Interviewer: The starting design is an 89-residue minibinder, and its target is a MIP18 family-like domain-containing protein from flowering plants.

Target: MTLGLINANPVVHAKKERIARSDDPHADVDPLEIYDYVRDIRDPEHPYSLEQLSVLSEESITVDEKLGRILIMFTPTIQHCSMATVIGLCLREKLKDHFPPHFKVDIKVAPGSHANEESVNKQLNDKERVAAALENPNLRQLVDECLYSNEL

Starting design: GPGPGYRWFNYNFLQFQLRRMVFKILNDPEIAKHLSEEEIRILLKFMESDDPEDDEIFDAAMAVVDRLMKQGIFKDPYFEMVKEEKAEL

This is the structural model for those sequences.
């Protein structure tokens, strides 16, 4: 068996430049602004961003303004629930408290990308379970390293 | 004690950490050359496992990593934490 079940040589893409949007007073939640917030999160296993590894792309973010819902759909670099779990926690932590309280943020593994995706999606969308998980200081440290690796 | 979310996420967290170490070992020829054929099979079986609660393959992989660390072949700052937390699960 080769290492085909792990992504030893992931495809790495150059970061896309994005012109910073002005502080326009329009009230709508812009999916591209959400993407800018999460695109630079570092992958847990590789020294590259989620954008560079195609875990996230601009199309990963869907906003339903009418229902007040934000959906972020990500594709882990490997099909394993441990990877999806860590990435999902990073997204949850990065986005907490950044939207009006009536907005619900759903974070899901892209369909067909992971054998246990429904279990992972259920756990990541349970606020009490996520909060309990982040009380583990070792897990918290890993999440913080992915979120803030460039702020040394 | 830990609640239901704590256990599920913690099993996955420990799996993530050990997989990260095994990945480094298998992808560094200077480290991997120190593995027996049986140890390679153990590590590959661990990497193929989708069940983070399969203690048997987790513990077997952990023993291989432990040997490499004790021999000074591999170092990882999180390994002792993995051993301690796994023992509590």

How does the binder sit?

Designer: Mostly on its first helix. Binder Phe9 lies among target Leu89, Leu124, Val130 and their neighbours, while Phe13, Phe16 and Phe23 follow along the same face. The third helix meets the target's N-terminus, and the fifth reaches target Asn136 and Asn138. All structures and effects on binding here are computed, not measured, and may be mistaken.

Interviewer: What happens with lysine in place of Arg19, which rests against target His80?

Designer: Predicted affinity falls sharply, and no reliable pose emerges. Lysine keeps the positive charge, so arginine's flat guanidinium group may be what suits the histidine ring.

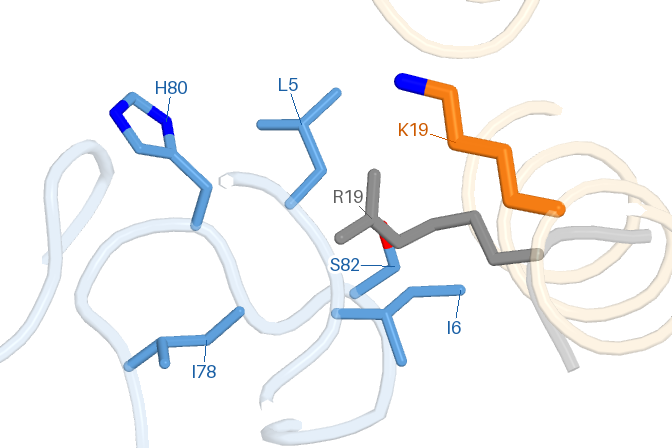
Lysine in place of Arg19 near target Ile78, His80 and Ser82, with the old side chain gray, the new one orange and target residues blue. The close-ups each come from a single predicted structure, whose polar contacts are dashed; the text goes by what most predictions agree on, which may be fewer bonds.

Interviewer: And phenylalanine in place of Gln17, with valine in place of Glu48? The glutamine grazes target Leu142, and the glutamate lies against target Leu5.

Designer: The pair ranks far worse, with the binder's placement uncertain. Both changes make a polar position hydrophobic, and either could be responsible.

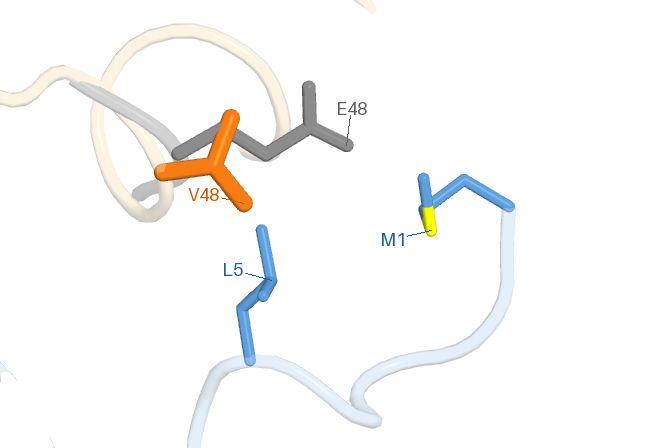
Valine in place of Glu48, laid onto the earlier design's pose, near target Met1 and Leu5.

Interviewer: What about tyrosine in place of Phe9, whose ring is surrounded by target Thr85, Leu89, Gln123, Leu124, Arg129, Val130 and Ala133?

Designer: Predicted affinity decreases greatly, leaving no dependable pose. This largely nonpolar pocket probably lacks room or a partner for the added hydroxyl.

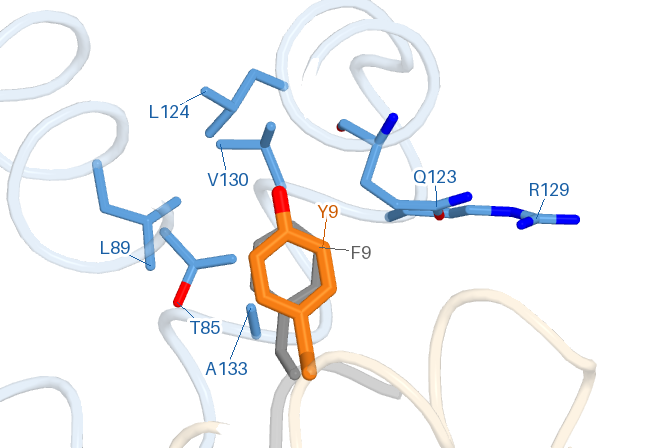
Tyrosine in place of Phe9, among target Leu89, Leu124, Val130 and Ala133.

Interviewer: Suppose the change is aspartate in place of Glu48, beside target Leu5?

Designer: It ranks about the same, so the start remains the running best. Aspartate still touches that leucine, though binder Tyr6 loses contact with target Asn136. A shorter acid seems tolerable.

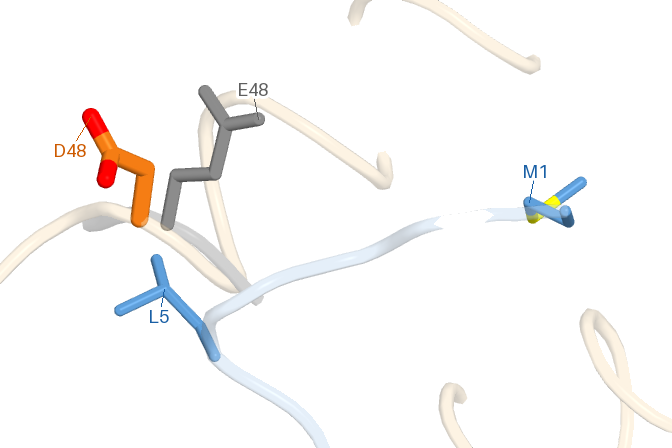
Aspartate in place of Glu48, beside target Met1 and Leu5.

Interviewer: Take tyrosine in place of Phe16 and alanine in place of Asp50. The ring meets target Pro44, Glu45, Val86 and Leu142, while the aspartate, in a loop, skims target His80, Cys81 and Asn116.

Designer: There is a large fall in predicted affinity, and the new contacts are uncertain. Burying a hydroxyl or removing the acid could each be costly, and this step cannot separate them.

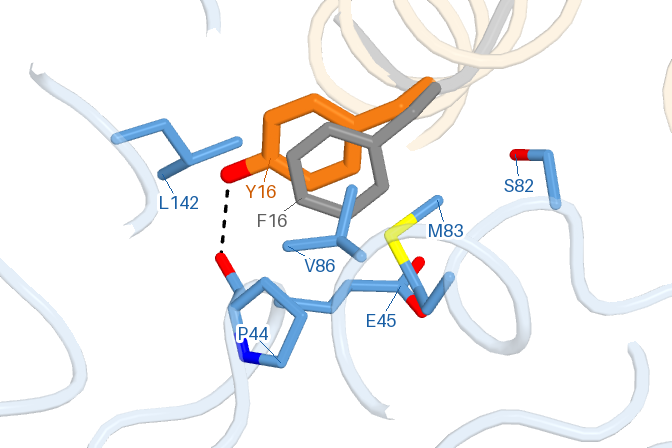
Tyrosine in place of Phe16, near target Pro44, Glu45, Val86 and Leu142.

Interviewer: How does alanine in place of Tyr78 fare? That fifth-helix tyrosine only brushes target Gln141 and Glu145.

Designer: It ranks worse and gives no trustworthy pose. Such faint contacts don't explain the loss, though the ring might support the binder's own fold.

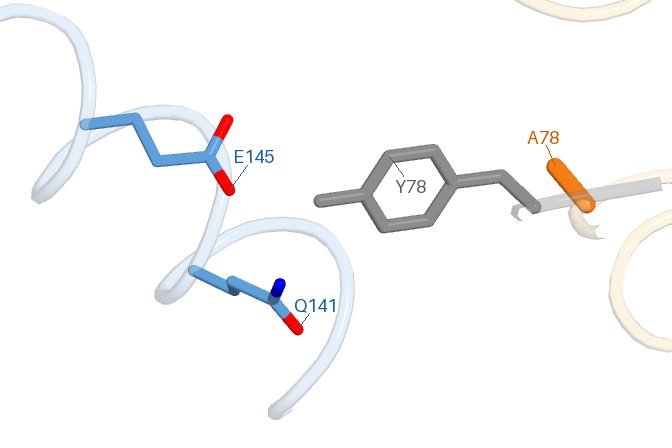
Alanine in place of Tyr78, near target Gln141 and Glu145.

Interviewer: In the third helix, what about isoleucine in place of Leu44, which touches target Met1?

Designer: Predicted affinity is essentially unchanged, and leucine stays. Isoleucine meets target Leu3 instead, and binder Asn27 gains a hydrogen bond to target Thr2. The target's N-terminus apparently accommodates either shape.

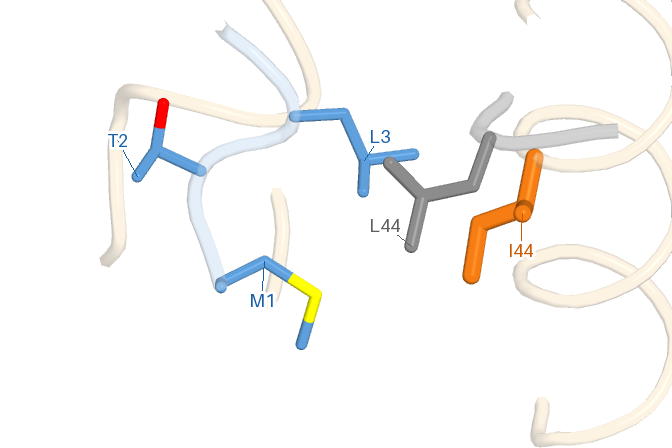
Isoleucine in place of Leu44, beside target Met1, Thr2 and Leu3.

Interviewer: Next is isoleucine in place of Phe9, in the pocket by target Leu89, with alanine in place of Asn10, which hydrogen-bonds to target Asn136.

Designer: That ranks far worse, and the binder cannot be placed with confidence. Isoleucine may underfill the pocket, and alanine's side chain cannot hydrogen-bond, but neither change is isolated.

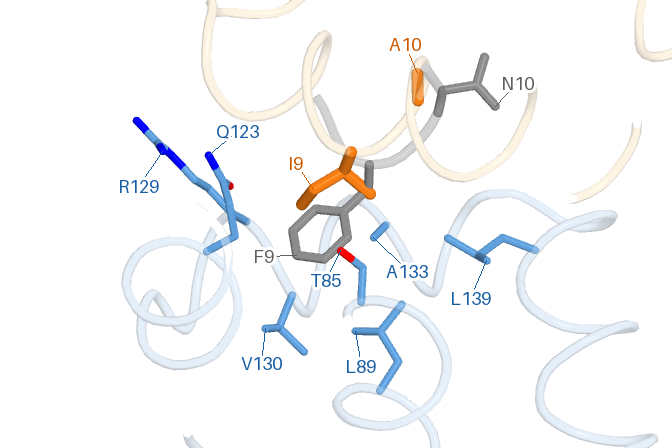
Isoleucine in place of Phe9 and alanine in place of Asn10, near target Leu89, Val130, Ala133 and Leu139.

Interviewer: And alanine in place of Glu48, the neighbour of target Leu5?

Designer: Predicted affinity falls steeply, without a convincing pose. Since aspartate is tolerated and the valine-containing variant also suffers, the carboxylate seems to matter. Contact with a leucine doesn't explain why.

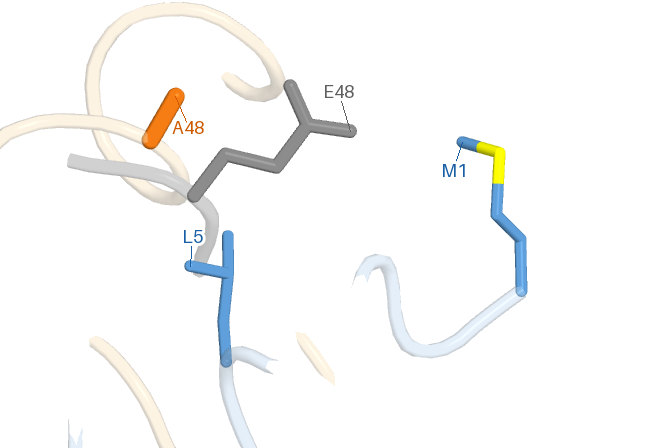
Alanine in place of Glu48, near target Met1 and Leu5.

Interviewer: What follows from leucine in place of Glu85, which hydrogen-bonds to target Asn136 and Asn138?

Designer: A large decrease in predicted affinity, and an unresolved pose. Leucine offers those amides no hydrogen-bond acceptor, which is the likely cost.

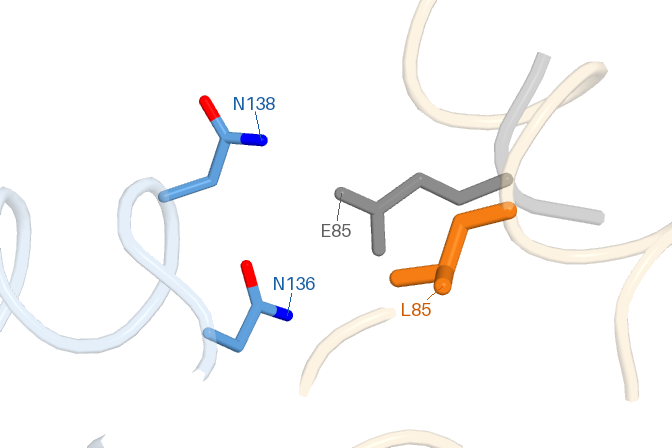
Leucine in place of Glu85, beside target Asn136 and Asn138.

Interviewer: How about asparagine in place of Phe16, the ring against target Pro44, Glu45, Val86 and Leu142?

Designer: It ranks far worse, with no clear placement, so the running best is still the start. A small polar amide probably cannot cover this mostly hydrophobic patch.

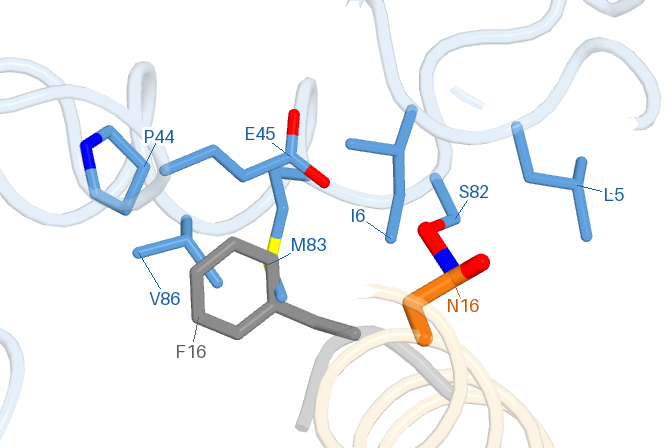
Asparagine in place of Phe16, near target Pro44, Glu45, Met83 and Val86.

Interviewer: Consider histidine in place of Asn12 with aspartate in place of Glu85. The asparagine touches target Cys81, Ser82 and Thr85, hydrogen-bonding to the serine's backbone, and the glutamate bridges target Asn136 and Asn138.

Designer: Predicted affinity rises, and both changes enter the running best. Binder Asp85 keeps the bridge, while His12 retains only target Thr85. Binder Trp8 gains target Ser119, Phe16 trades target Val86 for Met83, and binder Gln15 leaves target His80 and Ser82. The helix may settle differently, but these contacts don't reveal which change helps.

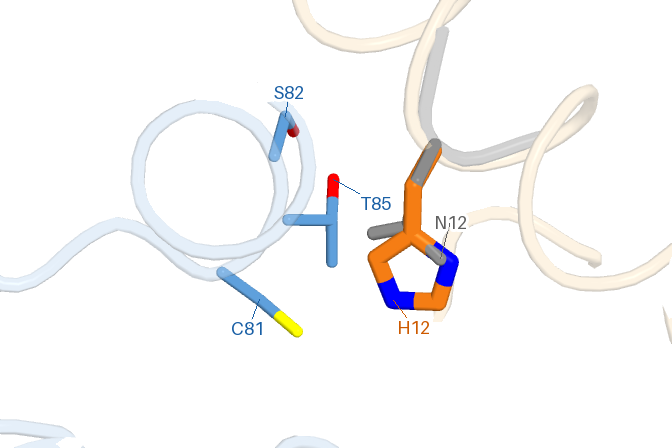
Histidine in place of Asn12, beside target Cys81, Ser82 and Thr85.

Interviewer: On that design, what does phenylalanine in place of Arg19 do? The arginine now only grazes target His80 and Ser82.

Designer: Predicted affinity increases greatly, making this the running best. The ring nestles against target Ile6, Ile78 and His80, suggesting that the site prefers a flat, hydrophobic group, which also fits the lysine result. Binder His12 now hydrogen-bonds to target Ser82, binder Gln15 returns to that serine, and binder Pro4's backbone bonds to target Arg129. The contacts from Trp8 to target Ser119 and Phe16 to target Glu45 disappear.

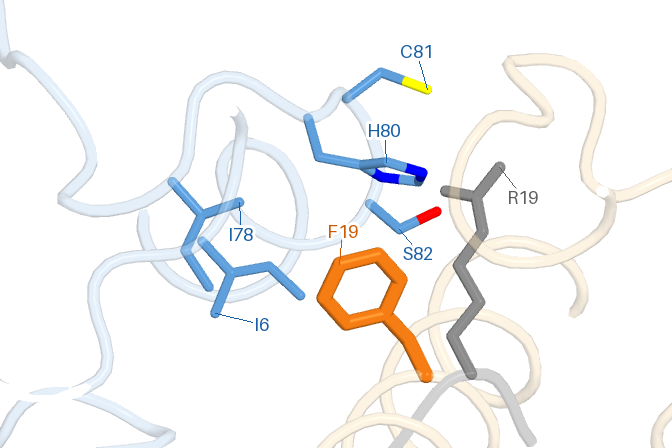
Phenylalanine in place of Arg19, near target Ile6, Ile78 and His80.

Interviewer: What about methionine in place of Phe13, with glycine in place of Tyr78? The phenylalanine lies on target Asn138, Leu139 and Leu142, and the tyrosine just reaches target Glu145.

Designer: The variant ranks worse and is set aside. Methionine keeps only target Leu139, and glycine makes no lasting contact. Binder Asp50 gains a hydrogen bond to target Asn116, while binder Tyr6 loses target Glu135. Thinner packing or a helix loosened by glycine could account for it.

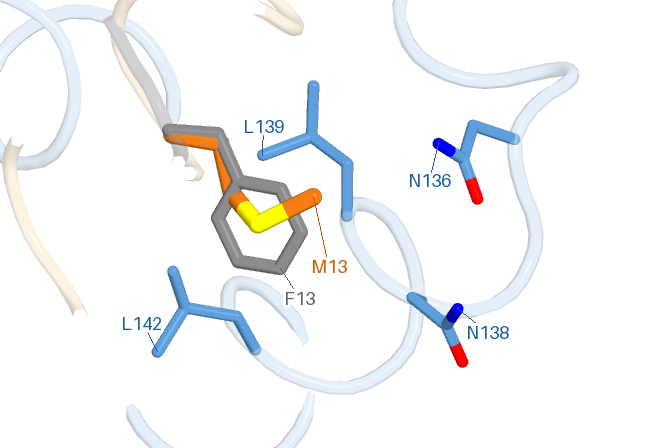
Methionine in place of Phe13, near target Asn138, Leu139 and Leu142.

Interviewer: And asparagine in place of His12, restoring the original residue? The histidine currently touches target Cys81, Ser82 and Thr85 and hydrogen-bonds to the serine.

Designer: Predicted affinity falls a long way and the pose becomes uncertain, so histidine stays. This step isolates its value in the present design, where the larger ring probably fits the serine's surroundings better.

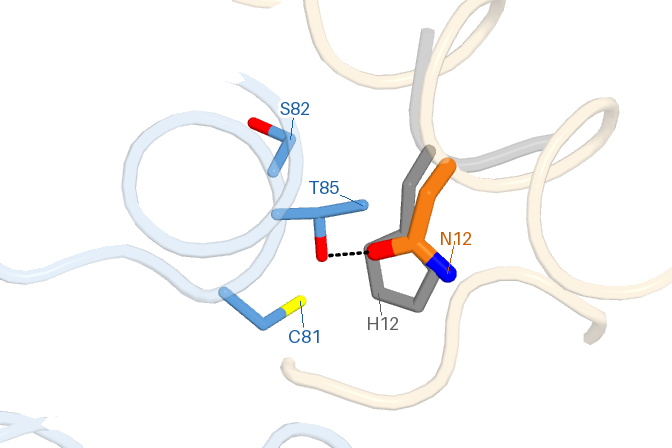
Asparagine in place of His12, beside target Cys81, Ser82 and Thr85.

Interviewer: What happens with arginine in place of Phe23, which rests on target Leu3, Ile6 and Ala8?

Designer: It ranks better and is carried forward. Arginine forms a salt bridge with target Glu45, hydrogen-bonds to the backbone of target Leu5, and lies along both and target Ile78. Binder Phe16 regains target Glu45, Phe19 exchanges target Ile6 for Leu5, and binder Asn27 bonds to the backbone of target Ile6. The long, charged side chain plausibly ties the target's N-terminus to its glutamate-bearing loop.

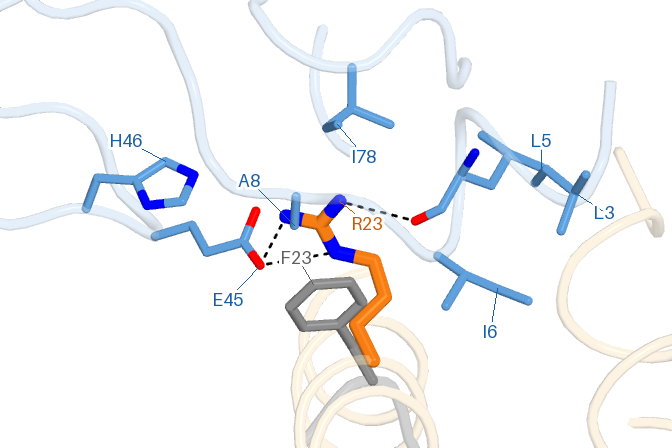
Arginine in place of Phe23, near target Leu5, Ile6, Glu45 and Ile78.

Interviewer: Which design is best overall?

Designer: The one combining His12, Phe19, Arg23 and Asp85. It ranks far better than the start, and its interface is predicted with confidence.

Final design: GPGPGYRWFNYHFLQFQLFRMVRKILNDPEIAKHLSEEEIRILLKFMESDDPEDDEIFDAAMAVVDRLMKQGIFKDPYFEMVKEDKAEL

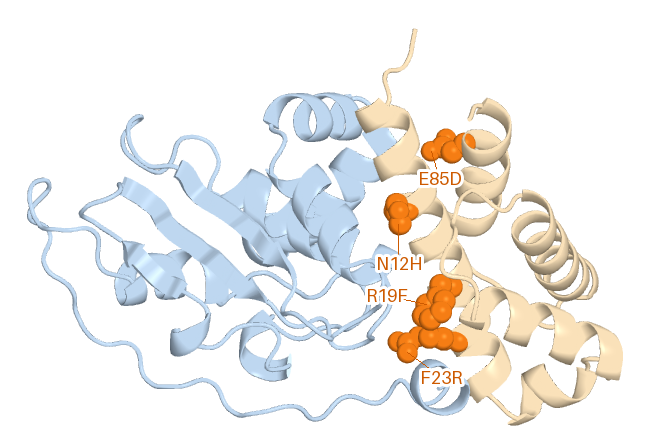
The whole final complex, with the target pale blue, the binder pale orange and side chains that differ from the start as orange spheres.

Interviewer: So what does this target want from a binder?

Designer: The predictions favor a helix with an aromatic face. Binder Phe9 fills the pocket around target Leu89 and Val130, Phe13 covers target Leu139 and Leu142, Phe16 meets target Pro44 and Val86, and Phe19 lies against target Ile78 and His80.

Around that face they favor specific polar partners: His12 for target Ser82, Arg23 for target Glu45, and an acid at binder position 85 for target Asn136 and Asn138. They also favor an acid at binder position 48, which hydrogen-bonds to target Thr2 in the final model.

The single changes argue against a hydroxyl at binder position 9, a small amide at 16, lysine at 19, alanine at 78 and nonpolar replacements for either acid, as well as returning to asparagine at 12.